Interviewer: What surface of the target does the binder cover?

Designer: A patch of 5-formyltetrahydrofolate cyclo-ligase from Akkermansiaceae where loops meet short strands and helices, mixing greasy side chains, exposed backbone and a few charges. Every structure and binding change here is computed, not measured.

Interviewer: The target sequence is: MPETSTALLKQKLRGAVLSRLKALPDETRAHYSADLRTRLAPLLSGDTPLNICLFAPLAHEVDLMPLLKDHPQHRYHFPLCLPGRKLAFHLVRNPVEDLEPGVLGILAPKPALPLLAPEAADLIIVPGVAFTKDGNRLGYGGGYYDRYLPLCRQARLVSTAFPEQMQDTLPHDIHDCTIPLILTAGKR

The starting minibinder is: MSLLQELVRDFIYAYIDFVPYGEAGEKAAVEELKKDPKFKGFDLTLESIKKLFKKNRDEFEEFIGVLR

The best design so far is our template. The first candidate carries F53L and I64D. Binder F53 rests on target L104, and I64 on L104 and I106. Is binding better?

Designer: No, it is predicted to be far worse, with no reliable pose. Putting a charge against greasy residues is probably costly, though the smaller side chain at 53 may share the blame.

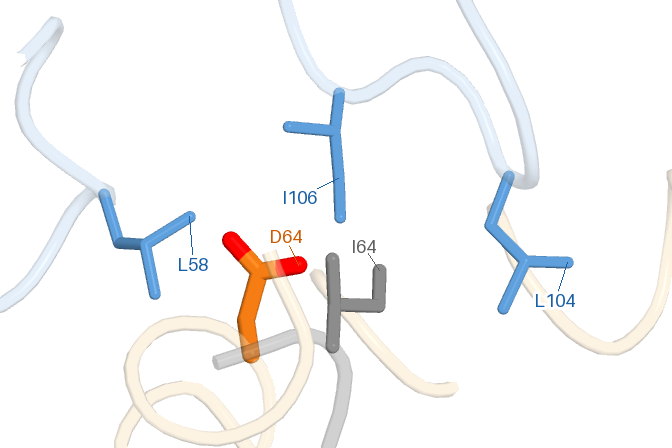
I64D overlaid on the template's pose near target L58, L104 and I106, with the old side chain gray, the new one orange and target residues blue. Throughout, dashed lines are the polar contacts of just the one model drawn; the text counts only contacts that most of the models share.

Interviewer: Binder R57 hydrogen-bonds to target L104's backbone. The terminal R68 bonds to A56's backbone, touches L58 and forms a salt bridge with target E61. Should R57K with R68K be avoided?

Designer: Yes, predicted binding drops sharply, and placement becomes uncertain. Lysine keeps the charge but lacks arginine's reach and broad hydrogen-bonding head, which could matter at either site.

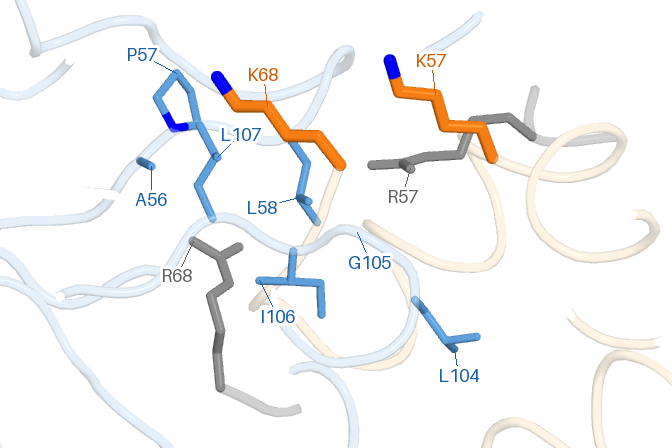
R57K and R68K overlaid on the template's pose, near target A56, L58 and L104.

Interviewer: Rate F53Y alone, on the helix 3 ring touching target L104: helps, hurts or neutral?

Designer: It hurts in the model, which finds no convincing pose. The added hydroxyl may be unwelcome in greasy surroundings.

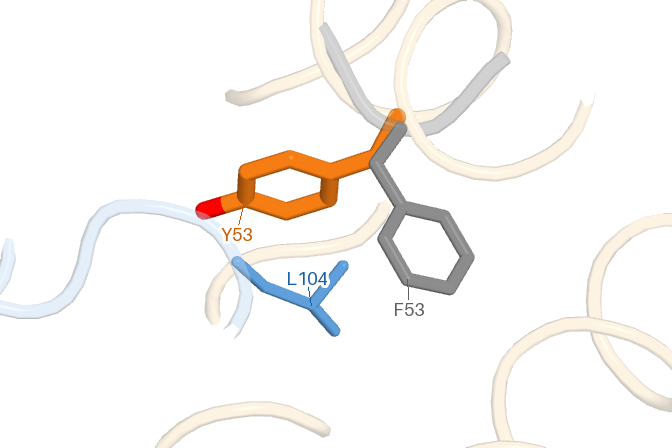
F53Y beside target L104.

Interviewer: Binder Y21, in a loop, lies against target C81, L82 and P83, hydrogen-bonding to L82's backbone and Y144. V66 touches Y140. Tell me plainly whether Y21T with V66Y helps or harms.

Designer: It harms predicted binding, and the pose is unreliable. Threonine may be too short or tyrosine too bulky; I can't separate them.

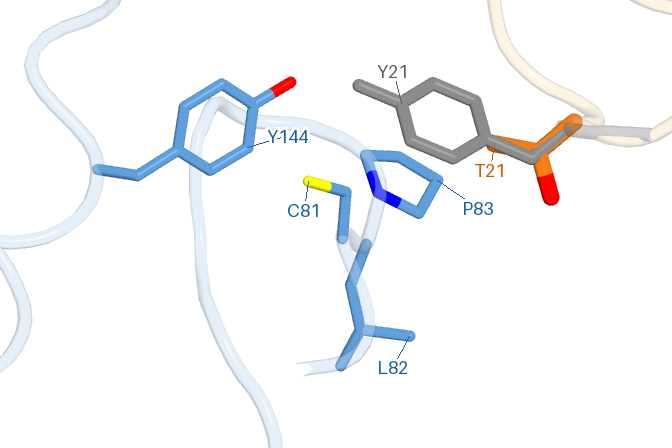
Y21T overlaid on the template's pose, near target C81, L82, P83 and Y144.

Interviewer: G65, in binder helix 4, only grazes target L58 and Y140. Does G65L retain less affinity than the template?

Designer: Yes, far less is predicted, with no dependable placement. The helix probably sits too close to the target to fit leucine there.

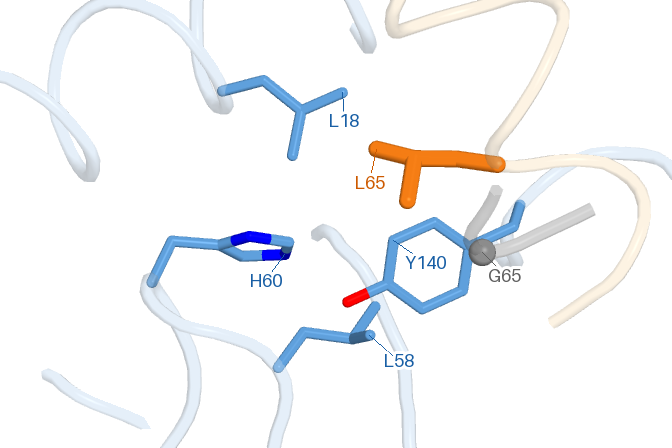
G65L among target L18, L58, H60 and Y140.

Interviewer: Binder F39, in a loop, has no lasting target contact, while I64 touches L104 and I106. Do F39Y and I64L leave binding better or worse?

Designer: Far better, as modelled, so this becomes the template. L64 meets target L58 and L104, Y39 stays off the interface, and binder V19 loses touch with P83. Leucine may fit the greasy patch better and favors helices, but an indirect effect of Y39 remains possible.

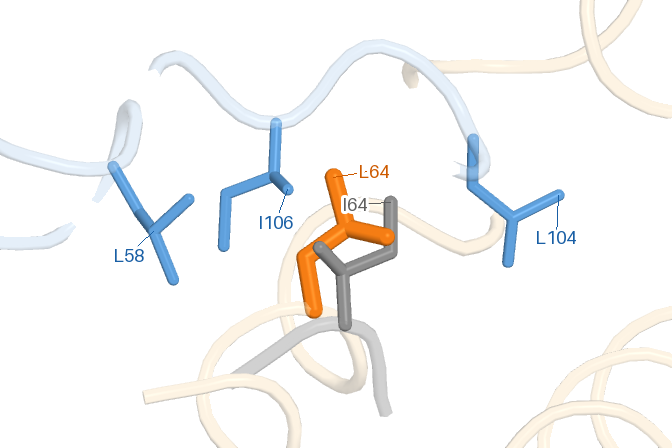
I64L with target L58, L104 and I106.

Interviewer: Binder R68 still engages target A56, L58 and E61, and now touches P127. Does R68H bind better?

Designer: No, far worse by prediction, without a trustworthy pose. Histidine is shorter and mostly uncharged, so it probably can't sustain the salt bridge and backbone bond.

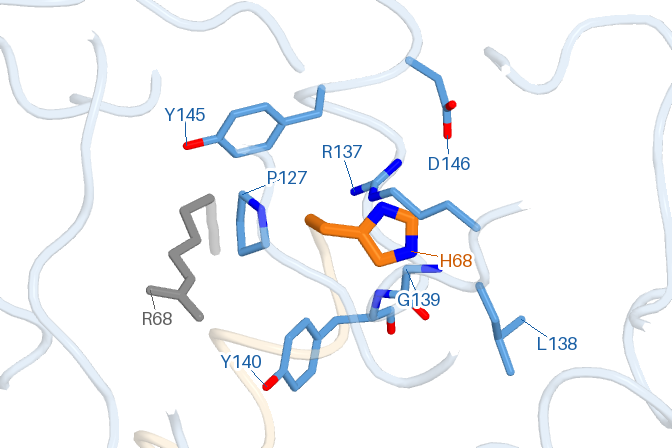
R68H overlaid on the template's pose, near target P127, Y140 and Y145.

Interviewer: Should G65F be avoided, at the glycine skimming target L58 and Y140?

Designer: Yes, computed binding falls steeply and no clear pose emerges. As with leucine, crowding is the likely cause.

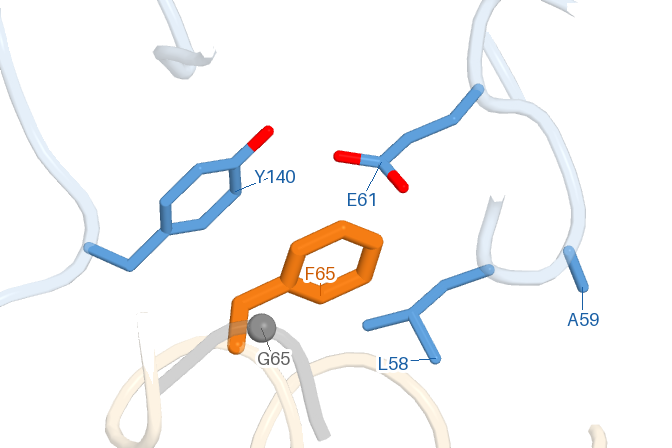
G65F among target L58, A59, E61 and Y140.

Interviewer: Next door, binder V66 leans on target Y140. How do you rate V66I?

Designer: It helps predicted binding and joins the template. I66 keeps the Y140 contact, and binder Y13 now packs against G141. The extra carbon plausibly makes a snugger fit against the ring.

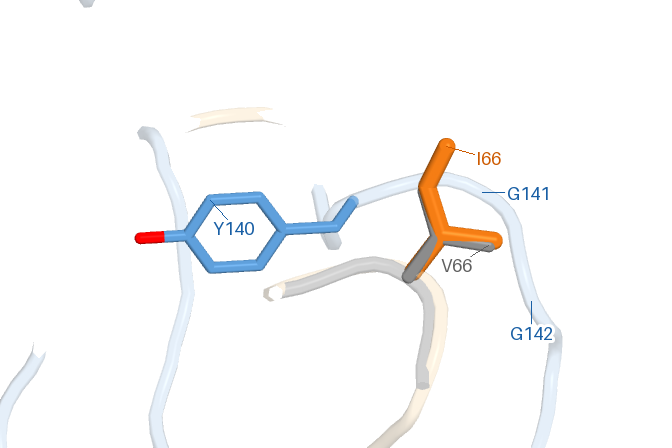
V66I near target Y140, G141 and G142.

Interviewer: Binder K40 has no consistent target contact. E62, in helix 4, touches target L18 and pairs with K22's charge. Does K40A with E62P help or harm?

Designer: Neither, really; the prediction is about level, so the template stays. A40 remains away from the target, while P62 touches L18, K22 and H60. That packing may offset the lost salt bridge.

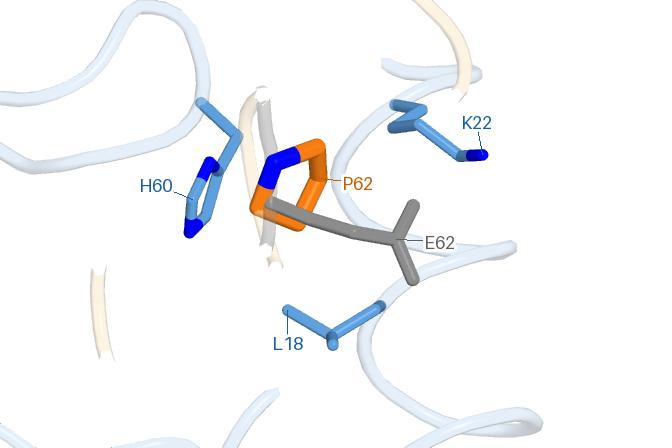
E62P near target L18, K22 and H60.

Interviewer: In this template, binder V19 touches target P83 again. Binder E61 lies against L58 and A59 and hydrogen-bonds to A59's backbone. Does V19S with E61R retain less affinity?

Designer: Yes, much less is expected, and the pose is uncertain. Arginine cannot accept a backbone hydrogen bond as glutamate can, and serine offers less greasy surface. Either could be responsible.

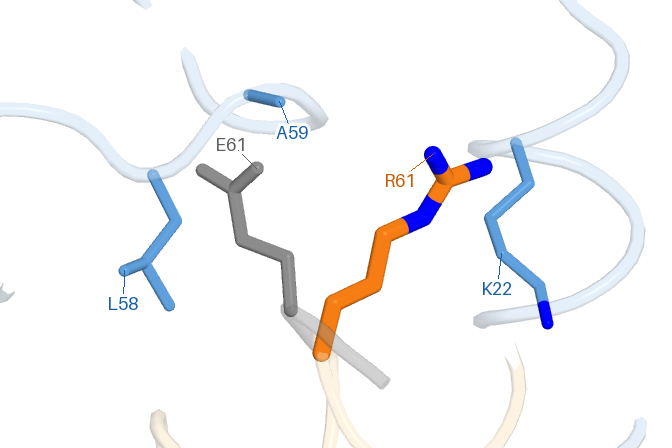
E61R near target K22, L58 and A59.

Interviewer: Take F53Y on the current template, where binder F53 still contacts target L104. Better or worse?

Designer: Far worse, the model says. Y53 still touches L104, so the contacts don't explain it. Both results are consistent with a poorly accommodated hydroxyl.

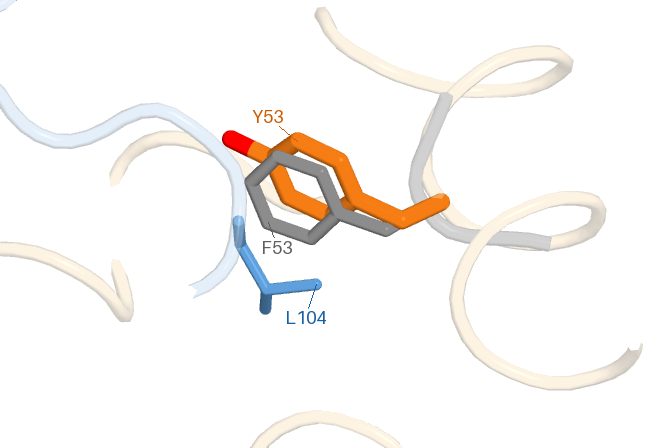
F53Y next to target L104.

Interviewer: Binder P20, in a loop, makes no regular target contact, and I66 rests on Y140. Does P20Y with I66V bind better?

Designer: No, the prediction is far worse. Y20 reaches target L82 and P83, and V66 keeps Y140, but binder Y13 loses G141 and R68 loses a contact with I106. Undoing the helpful isoleucine probably contributes, and removing proline may loosen the loop.

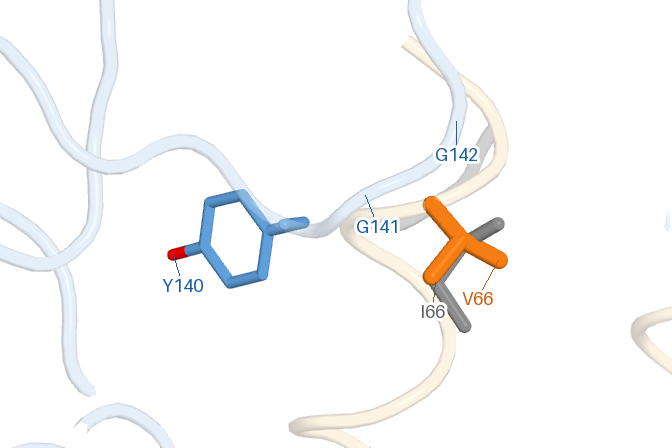
I66V near target Y140, G141 and G142.

Interviewer: E26, in binder helix 2, touches target V103, and G65 brushes L58 and Y140. Should E26Y with G65A be avoided?

Designer: Yes, modelled binding drops heavily, with no credible pose. Even alanine may crowd position 65, though tyrosine at 26 could equally be the problem.

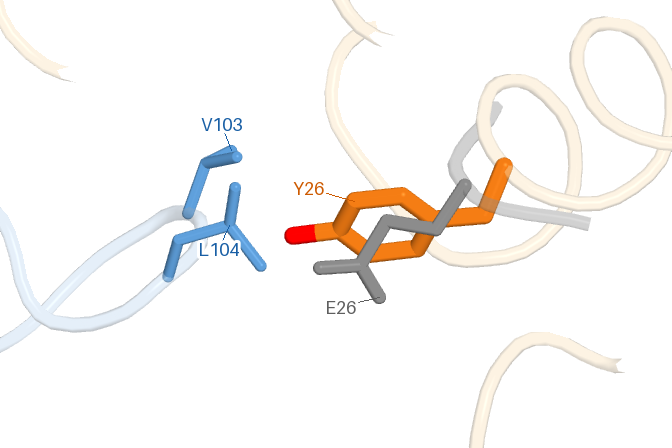
E26Y near target V103 and L104.

Interviewer: Binder loop residue F18 has no stable target contact, and Y21 now touches only P83. Rate F18T with Y21Q.

Designer: The pair is predicted to help and is carried forward. T18 grazes target P83, while Q21 keeps P83 and hydrogen-bonds to C81's backbone. Glutamine's flexible amide may suit that exposed strand, though replacing phenylalanine could also contribute.

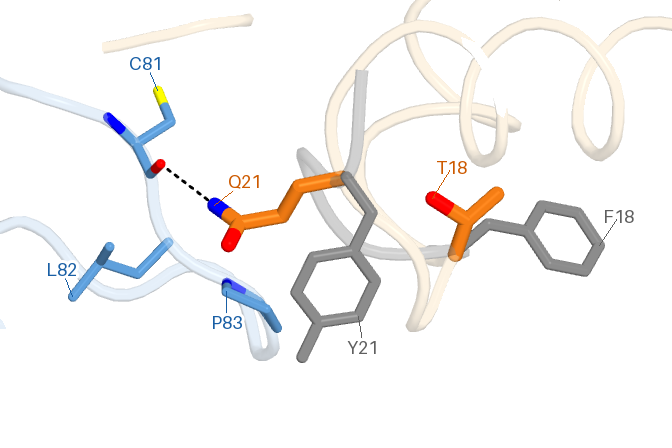
F18T and Y21Q near target C81, L82 and P83.

Interviewer: Which design is best overall?

Designer: That one, with the mutations F18T, Y21Q, F39Y, I64L and V66I. Its predicted binding is far better than the start's, and its modelled interface is confident.

Its sequence is: MSLLQELVRDFIYAYIDTVPQGEAGEKAAVEELKKDPKYKGFDLTLESIKKLFKKNRDEFEEFLGILR

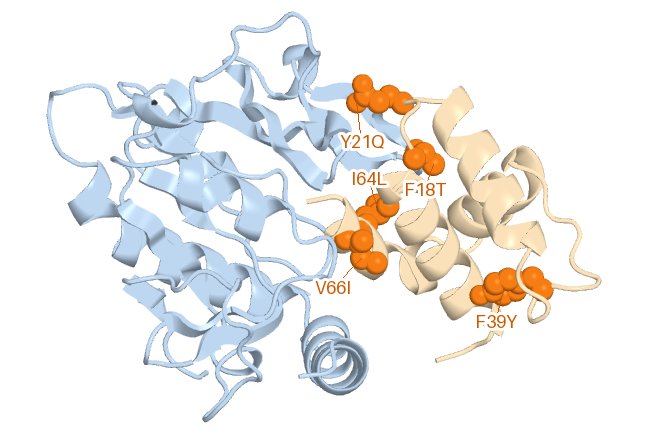
The final complex, with the target pale blue, the binder pale orange and side chains that differ from the start as orange spheres.

Interviewer: So what does this target want from a binder?

Designer: The predictions favor greasy side chains around target L58, V103, L104 and I106, supplied by binder F11, I12, Y15, F53, L64 and L67. They also favor isoleucine at 66 against target Y140, glycine at 65, and arginine at 68 to reach target E61 and A56's backbone.

Around that core, the best model has binder Q21 and E61 bonding to target backbone, and D17 pairing with target R85, although none was tested alone. Binder E62's salt bridge looks dispensable.

The predictions argue against bulk at 65, tyrosine at 53 and histidine at 68. Aspartate at 64, arginine at 61 and lysine at 57 or 68 are also suspect, though each appeared only in a paired mutation.